# Reading an antibody interface, swap by swap

The starting design is an antibody Fv set against the helices and strands of a bacterial ABM domain-containing protein.

Target: MHRIAKIKVDAKQLDVYKSLLNEQMNTAIKVEPGVLSYTAVADKKDATSIIIFEVYASVEAYQSHILTPHFKKYKDAVKDMVLSLELIDTDVVCQAKKENF

Starting design: VH: EVQLVQSGAEVKKPGASVKVSCKASGYTFTNHNMHWVRQAPGQGLEWIGYINPEKGETTYRRKFQGRVTMTADTSTSTVYMELSSLRSEDTAVYYCARGNVVTGRLGYWGQGTLVTVSS VL: DVQVTQSPSSLSASVGDRVTITCRSSQSYDFLLGKGGPSWYLHKPGKAPQLLIYEALYQDSGVPDRFSGSGSGTDFTLTISSLQPEDFATYYCQQFSNGRSTFGQGTKVEIK

Computed backbone of the complex, before any changes:
């Protein structure tokens, strides 16, 4: 399951938001076998525009992920910092990376 | 602390208009929508609509389209709801509620304003 | 317009009981598409409504752990695991879609 999240964040809370997002993403990778990859980037011309590339092993892995304590903690903490959210379900065209990247 | 403070109770005759205010504090006024919800005696909650105070854009329930006008004054962090052509069935407690722009959840509510329409 | 129906319309219960309330929407939610789910509110006479659950699943800040939400698609449930004296109230689900909101008709939870 490959998904893109496009997030617009309140500028006044951006540093706090990024810290909470980082904590959630690293915890999910560490403890959830079904969370395979996260890449979160911010637009250099607008740091409040964040894009996350998400890879889950299955739909069931995603459904389990959104019920975890660490995701729920993140969700609650950032609930009023997010000004826009778009979730894009995708089909894979290509996944390539160097060995040991 | 987020607070929403509404104007006081109103008594109106059928055919009149009422304008209820909601003063917001404790948050960035333009980051959130302001919703209006009413409850008539013995009835459930009824959504009226919302305003986005940043741009002044409004969305109204179809039942109220043409009778309701919502406005925002960003200099005073105040939202107004005006309901015209009042009828007895418009008698209700009117609430303002701060709405999340993404999910529409209503996390913070005003104290309510009783509007009575009587002949 | 989207229709939202709650069940039951009322119930009688005792302190300590497990209570379940259902909300059925005419429009489907799908977690895979990220549409979330309804919000749930507690409302007592003379007081403003209080948010309990948002996006079907998540407790609002400060809401006791005995309140939980579940469901998907068109069918959603609010559960109170052990009813407390302060929980006797009317409960509403709220659907928000396409910039519009609809409340269910409400479920009154009364003391037995």
């Amino acid at each position: 399951m490959h998904r893109i999240a496009k997030i617009k964040v309140d500028a006044k809370q951006l540093d706090v938001y990024k810290s909470l997002l980082n904590e959630q993403m690293n915890t999910a990778i560490k403890v959830e076998p079904g969370v395979l990859s996260y890449t979160a980037v911010a637009d250099k011309k607008d740091a409040t525009s964040i894009i996350i590339f998400e890879v889950y092993a299955s739909v069931e892995a995603y459904q389990s992920h959104i019920l975890t304590p660490h995701f729920k903690k993140y969700k609650d903490a950032v609930k009023d910092m997010v000004l826009s959210l778009e979730l894009i379900d995708t089909d894979v065209v290509c996944q390539a990376k160097k060995e040991n990247f | 602390e987020v607070q929403l403070v509404q104007s006081g109770a109103e008594v109106k005759k059928p055919g009149a208009s009422v304008k209820v205010s909601c003063k917001a504090s404790g948050y960035t006024f333009t980051n959130h929508n302001m919703h209006w919800v009413r409850q008539a005696p013995g009835q459930g909650l009824e959504w009226i609509g919302y305003i986005n105070p940043e741009k002044g854009e409004t969305t109204y329930r179809r039942k109220f389209q043409g009778r309701v006008t919502m406005t925002a004054d960003t200099s005073t962090s105040t939202v107004y709801m005006e309901l015209s052509s009042l009828r007895s069935e418009d008698t209700a407690v009117y609430y303002c509620a701060r709405g999340n722009v993404v999910t529409g959840r209503l996390g913070y509510w005003g104290q309510g304003t009783l509007v009575t329409v009587s002949s | 317009d989207v229709q939202v129906t709650q069940s039951p319309s009322s119930l009688s219960a005792s302190v300590g009981d497990r209570v379940t309330i259902t909300c059925r929407s005419s429009q489907s939610y799908d977690f895979l598409l990220g549409k979330g789910g309804p919000s749930w509110y507690l409302h007592k006479p003379g007081k403003a409504p209080q948010l309990l659950i948002y996006e079907a699943l998540y407790q609002d800040s400060g809401v006791p752990d005995r309140f939980s939400g579940s469901g998907s698609g068109t069918d959603f449930t609010l559960t109170i695991s052990s009813l407390q004296p302060e929980d006797f109230a009317t409960y509403y689900c709220q659907q928000f879609s396409n910039g519009r909101s609809t409340f269910g008709q409400g479920t009154k939870v009364e003391i037995k």

HC and LC mark the binder's heavy and light chains, each numbered sequentially; residues without either label are the target's. Every structure and outcome here comes from computation, not experiment.

The HC loops cover the target from helix residues K79 and D80 to strand residues L83 and S84. LC CDR1 reaches R3, V59 and I66, while LC CDR2 lies along helical residues from I66 to K79. Each candidate is built from and compared with the template, the best design so far.

## HC H32->Y

HC H32, in CDR1, rests against D80. Any binding penalty from tyrosine?

Prediction: Yes, a penalty. Tyrosine hydrogen-bonds to the D80 backbone and touches L83. Other hydrogen bonds appear, but HC CDR3 loses contacts with K79, V82 and L83, suggesting that the larger ring displaces it.

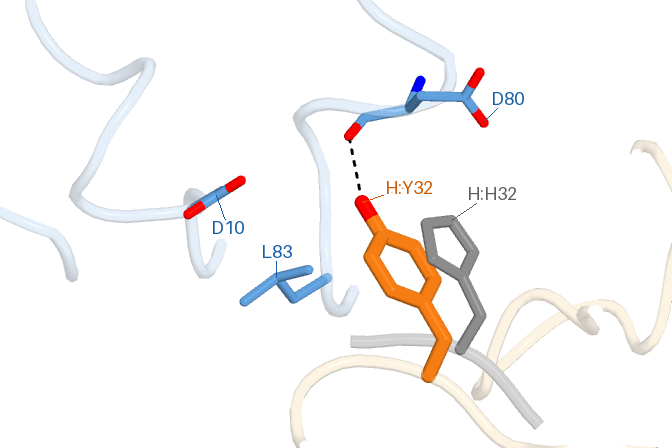
HC H32->Y near D10, D80 and L83, with the old side chain gray, the new orange and target residues blue. In every panel, a dashed line is a polar contact in that particular model; the description keeps to bonds found in a majority of the models.

## HC N100->S / HC V101->P / HC L106->F

In CDR3, HC N100 bonds to the K79 backbone, HC V101 touches L83, and HC L106 has no steady contact. Do these swaps make a better or worse binder?

Prediction: A better binder, and the new template. Proline keeps the L83 contact, serine drops the bond, phenylalanine has no steady partner, and LC F31 eases off I66. The contacts don't explain the gain; loop stiffening is possible, but no single swap can be credited.

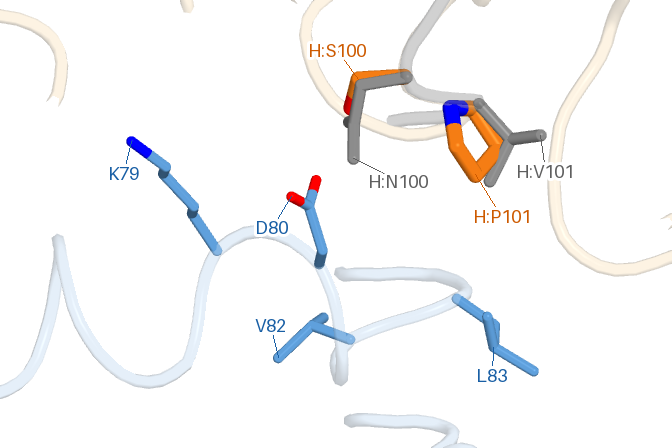
HC N100->S / HC V101->P beside K79, D80, V82 and L83.

## LC L32->I / LC L57->N

LC L32 now leans on Q63, and LC L57 grazes L67. How do these swaps affect the bound state?

Prediction: It is greatly destabilised. Isoleucine only skims R3, V59, Y62 and Q63, and asparagine skims L67 and K72. Poorer nonpolar contact with the helices may be responsible.

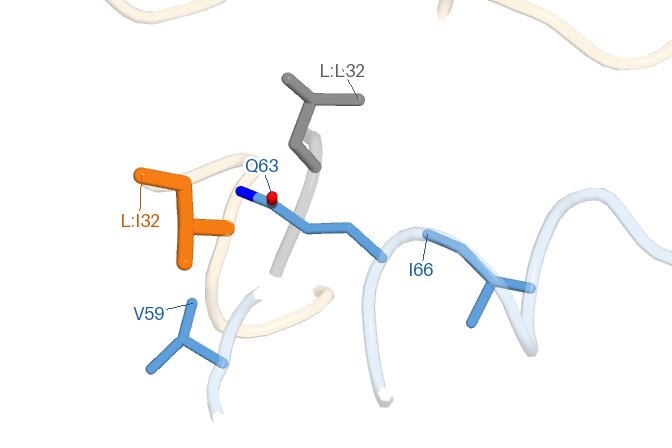
LC L32->I beside V59, Q63 and I66.

## HC H32->R / HC G107->A / LC L33->D

HC H32 touches D80, HC G107 has no steady partner, and the LC L33 backbone bonds to R3 and Y62. Any cost to binding?

Prediction: Yes, a large one. Arginine bonds to the K79 and V82 backbones, alanine stays unengaged, and aspartate only brushes R3 and L87. Losing the LC L33 bonds, plus HC V102's packing against V82 and S84, may explain it.

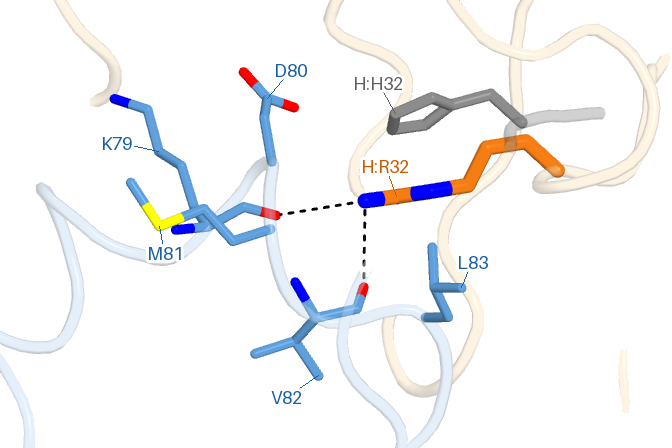
HC H32->R beside K79 through L83.

## HC V102->R / LC K35->H / LC Y58->I

HC V102 covers V82, S84 and L85, while LC K35 touches L87 and pairs with D89. LC Y58 bonds to the I66 backbone and nestles against F71, K72 and K75. Is this candidate better or worse?

Prediction: Far worse. Arginine retains only L85, histidine only L87, and isoleucine scarcely reaches K75. The lost packing and salt bridge probably share the blame.

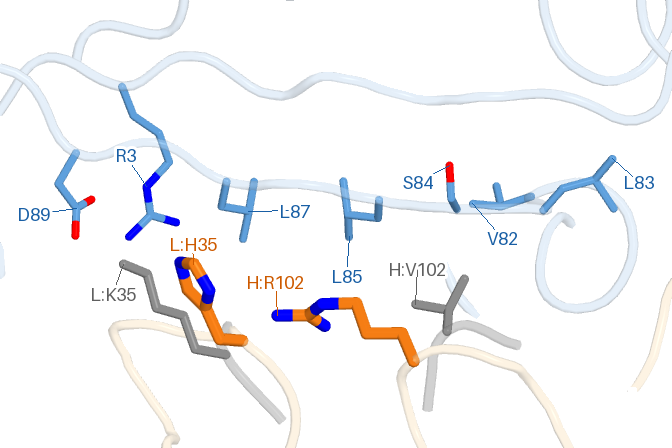
HC V102->R / LC K35->H with R3, V82 through L85, L87 and D89.

## LC L32->F

LC L32, in CDR1, meets helix residue Q63. What does phenylalanine do to the bound state?

Prediction: It is essentially unaltered, so leucine stays. The ring also meets Q63, apparently doing the same job, and LC K35 gains a bond to the L87 backbone.

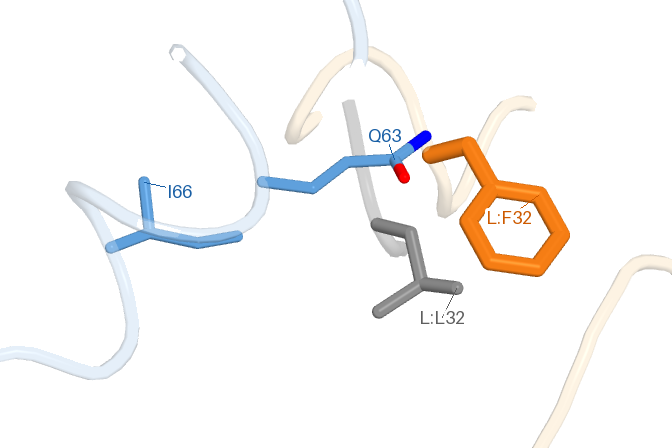
LC L32->F beside Q63 and I66.

## LC Y29->F

LC Y29, in CDR1, makes no lasting target contact. Any penalty for removing its hydroxyl?

Prediction: None, and no bonus either, so tyrosine stays. Phenylalanine is equally unengaged, presumably because this position lies outside the interface.

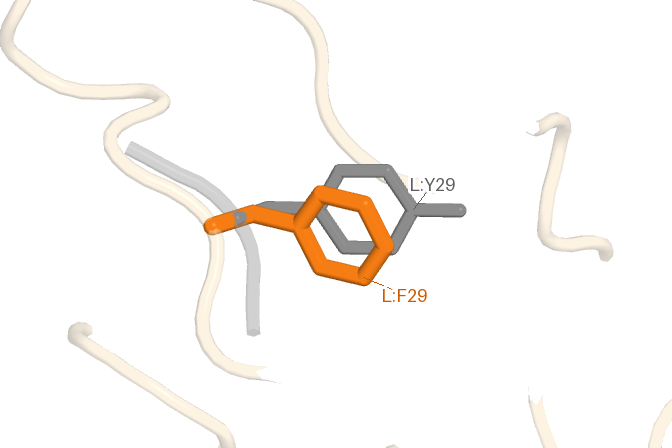
LC Y29->F, with no target residue close enough to draw.

## LC Y54->P

Framework residue LC Y54 lies against K75 and K79. Does proline make a better or worse binder?

Prediction: A far worse binder. No reliable pose emerges, so the new contacts are unknown. Proline removes an aromatic surface suited to lysine's hydrocarbon stem and may distort the backbone leading into CDR2.

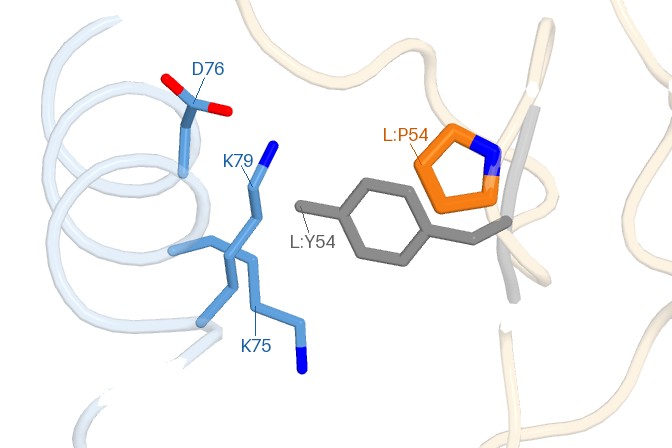
LC Y54->P laid onto the template's pose, beside K75, D76 and K79.

## LC L57->N

LC L57, in CDR2, only grazes L67. How would you describe the bound state with this swap alone?

Prediction: Greatly destabilised. Asparagine brushes L67 and K72, a change too small to explain the result. Leucine may support the loop's shape, and this swap could account for the earlier pair's decline.

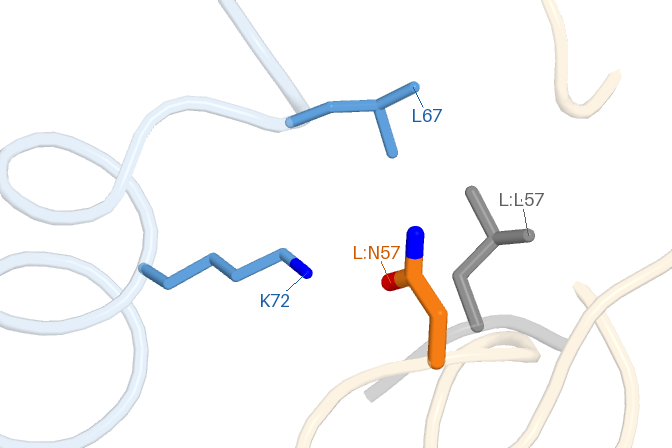
LC L57->N beside L67 and K72.

## HC N31->D / HC V102->Y / LC E55->D

HC N31 bonds to D10 and touches L83, HC V102 covers V82, S84 and L85, and LC E55 pairs with K75. Any binding penalty here?

Prediction: Yes, a heavy one. Tyrosine adds L83 as HC P101 loses it, and LC D55 keeps the salt bridge. HC D31 still touches L83 but puts negative charge beside D10, so repulsion probably contributes.

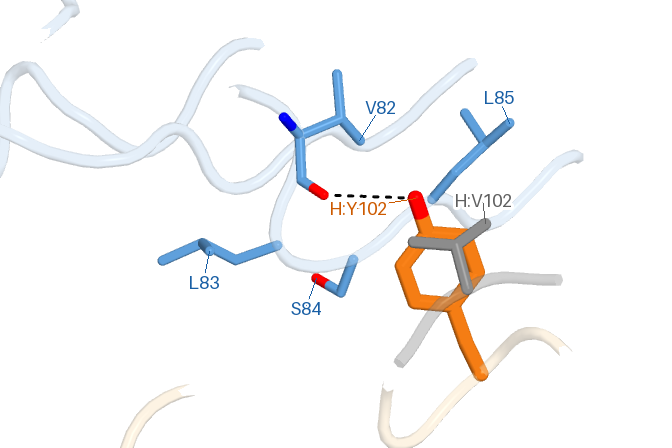
HC V102->Y beside V82, L83, S84 and L85.

## LC E55->D

LC E55, in CDR2, forms a salt bridge with K75. Is the binder better or worse with only this acid shortened?

Prediction: Worse. The bridge survives, so the contacts offer no clear cause. Glutamate's extra methylene may let it reach K75 with less strain.

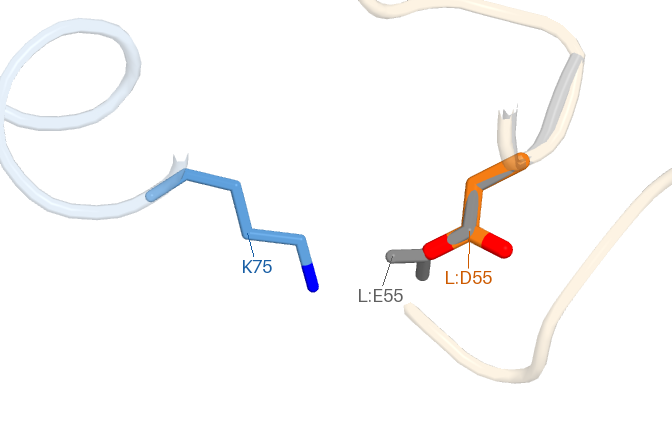
LC E55->D beside K75.

## HC N31->D / HC R98->N / LC S61->Y

HC N31 bonds to D10, HC R98 pairs with D80, and LC S61 bonds to D76 and K79. How does the bound state respond?

Prediction: It is strongly destabilised. Aspartate again faces D10, asparagine loses the salt bridge, and tyrosine holds only D76, through its backbone. HC Y108 gains a bond to D80, probably too little to offset the poorer charge matching.

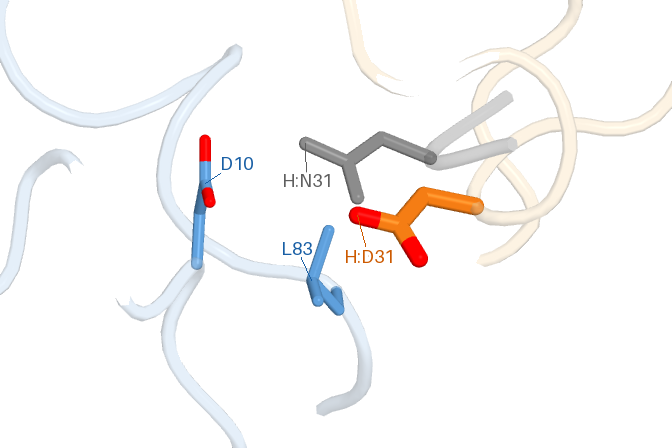
HC N31->D beside D10 and L83.

## HC Y108->I / LC L33->R / LC Y54->V

HC Y108 skims D80, the LC L33 backbone bonds to R3 and Y62, and LC Y54 covers K75 and K79. Any cost from these swaps?

Prediction: Yes, a large one. Arginine trades the backbone bonds for a salt bridge with D89, while isoleucine and valine make no steady contact. The new bridge apparently cannot repay those losses.

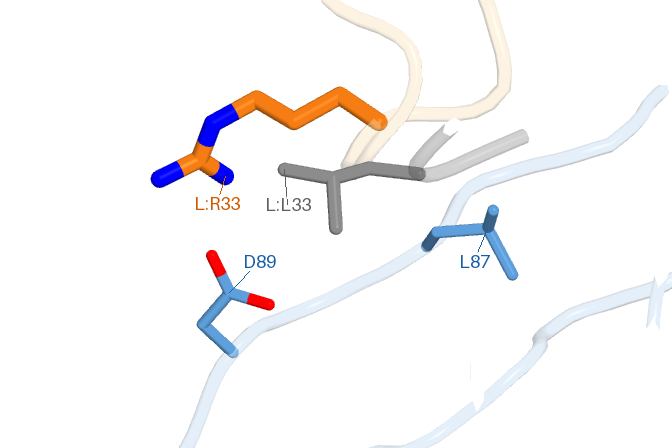
LC L33->R beside L87 and D89, with the template laid onto the new pose.

## HC P101->S / HC R105->S

HC P101 touches L83. HC R105 lies against K79, bonds to its backbone and pairs with D80. Do two serines make a better or worse binder?

Prediction: Neither; it stays comparable, and the template stands. HC S101 bonds to the L83 backbone, HC S105 disengages, and HC Y108 bonds to D80. Perhaps the new bonds compensate, or arginine contributes less than its contacts suggest.

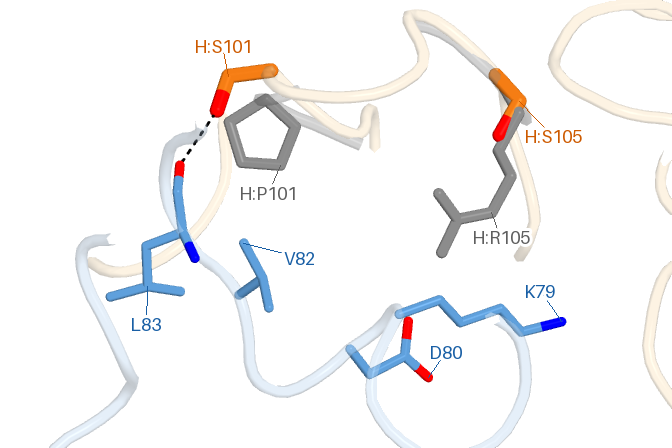
HC P101->S / HC R105->S beside K79, D80, V82 and L83.

## HC R105->P / LC G34->F

HC R105 engages K79 and D80, while LC G34 hardly reaches Y62 and L87. What happens to the bound state?

Prediction: It is greatly destabilised. Phenylalanine settles against Y62 and I66, but proline has no steady partner. Adding proline and removing glycine both restrict the backbone, so either loop may be strained.

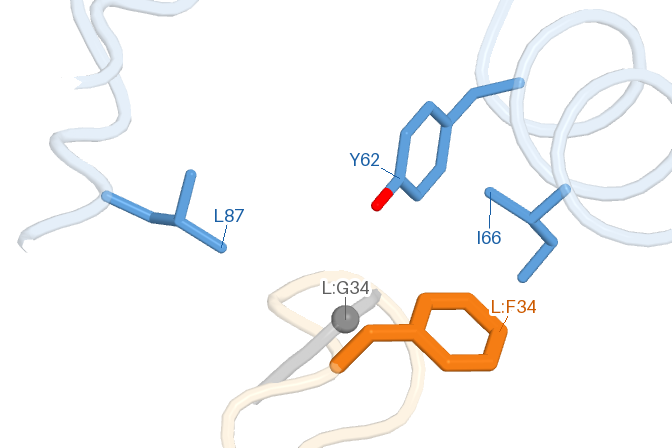
LC G34->F beside Y62, I66 and L87.

## HC R105->D

HC R105, in CDR3, pairs with D80 while lying against K79. Any penalty for reversing its charge?

Prediction: None; it's a bonus, and this becomes the template. Aspartate forms a salt bridge with K79, although LC S61 loses its bonds to D76 and K79. An acid probably suits the neighbouring lysine better, offering a pairing that serine and proline cannot.

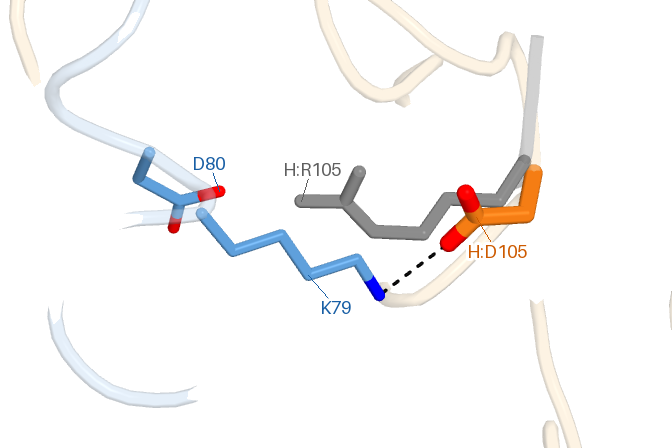
HC R105->D beside K79 and D80.

## HC H32->K

HC H32 still rests against acidic D80. Does lysine make the binder better or worse?

Prediction: Worse. Lysine bonds to the D80 backbone without forming a salt bridge. Like tyrosine and arginine, it exchanges packing for backbone bonding, suggesting that compact histidine fits better.

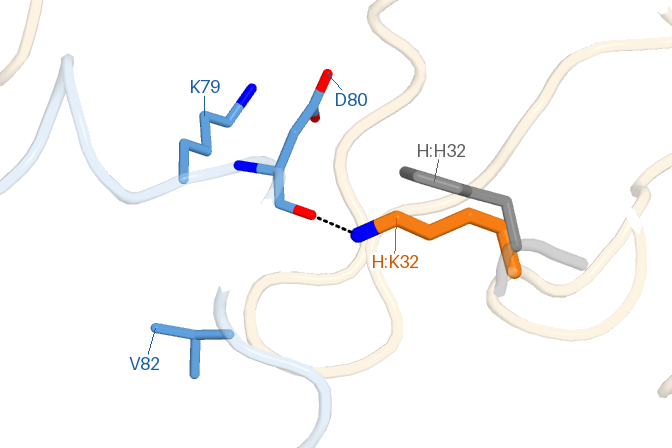
HC H32->K beside K79, D80 and V82.

## HC S100->N / LC F31->P

HC S100 lightly touches K79, and LC F31 grazes I66. How would you characterise the impact on the bound state?

Prediction: It is stabilised, and both swaps are kept. The restored asparagine bonds to the K79 backbone, proline still grazes I66, and LC K35 gains a bond to the L87 backbone. Both bonds may help, but neither swap is tested alone.

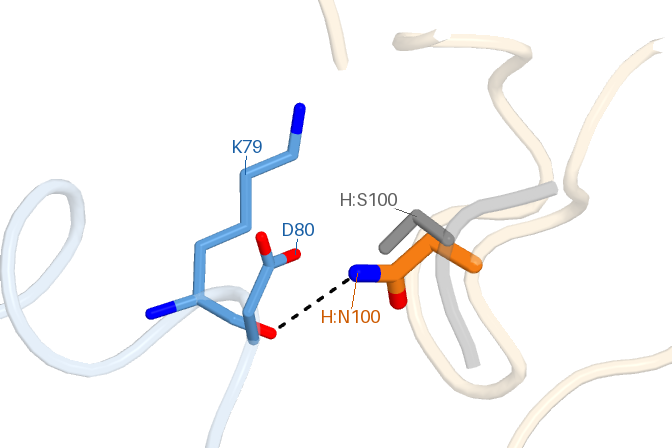
HC S100->N beside K79 and D80.

## What this target wants

The best design carries HC V101->P / HC R105->D / HC L106->F / LC F31->P. It is predicted to bind far better than the start, with a confidently modelled interface.

Final design: VH: EVQLVQSGAEVKKPGASVKVSCKASGYTFTNHNMHWVRQAPGQGLEWIGYINPEKGETTYRRKFQGRVTMTADTSTSTVYMELSSLRSEDTAVYYCARGNPVTGDFGYWGQGTLVTVSS VL: DVQVTQSPSSLSASVGDRVTITCRSSQSYDPLLGKGGPSWYLHKPGKAPQLLIYEALYQDSGVPDRFSGSGSGTDFTLTISSLQPEDFATYYCQQFSNGRSTFGQGTKVEIK

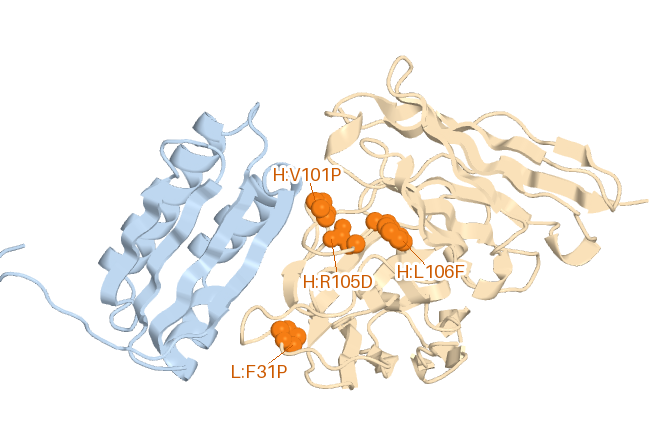
The final complex, with the target pale blue, the binder pale orange and side chains that differ from the start as orange spheres.

The predictions favor matched charges along the helices: HC R98 for D80, HC D105 and LC D60 for K79, and glutamate rather than aspartate at LC 55 for K75. They also favor aromatic packing there, with LC Y54 against K75 and K79, and LC Y58 against F71, K72 and K75.

Along V82 to L85, the favored side chains are compact and nonpolar, as in HC P101 and HC V102. Neutral HC N31 and HC N100 supply hydrogen bonds to D10 and the K79 backbone, and LC K35 pairs with D89. Many of these preferences rest on modelled contacts and combined swaps, so they remain tentative.

The predictions argue against larger side chains at HC 32, an acid facing D10, proline at LC 54 and asparagine at LC 57, where leucine appears to matter despite its faint contact with the target.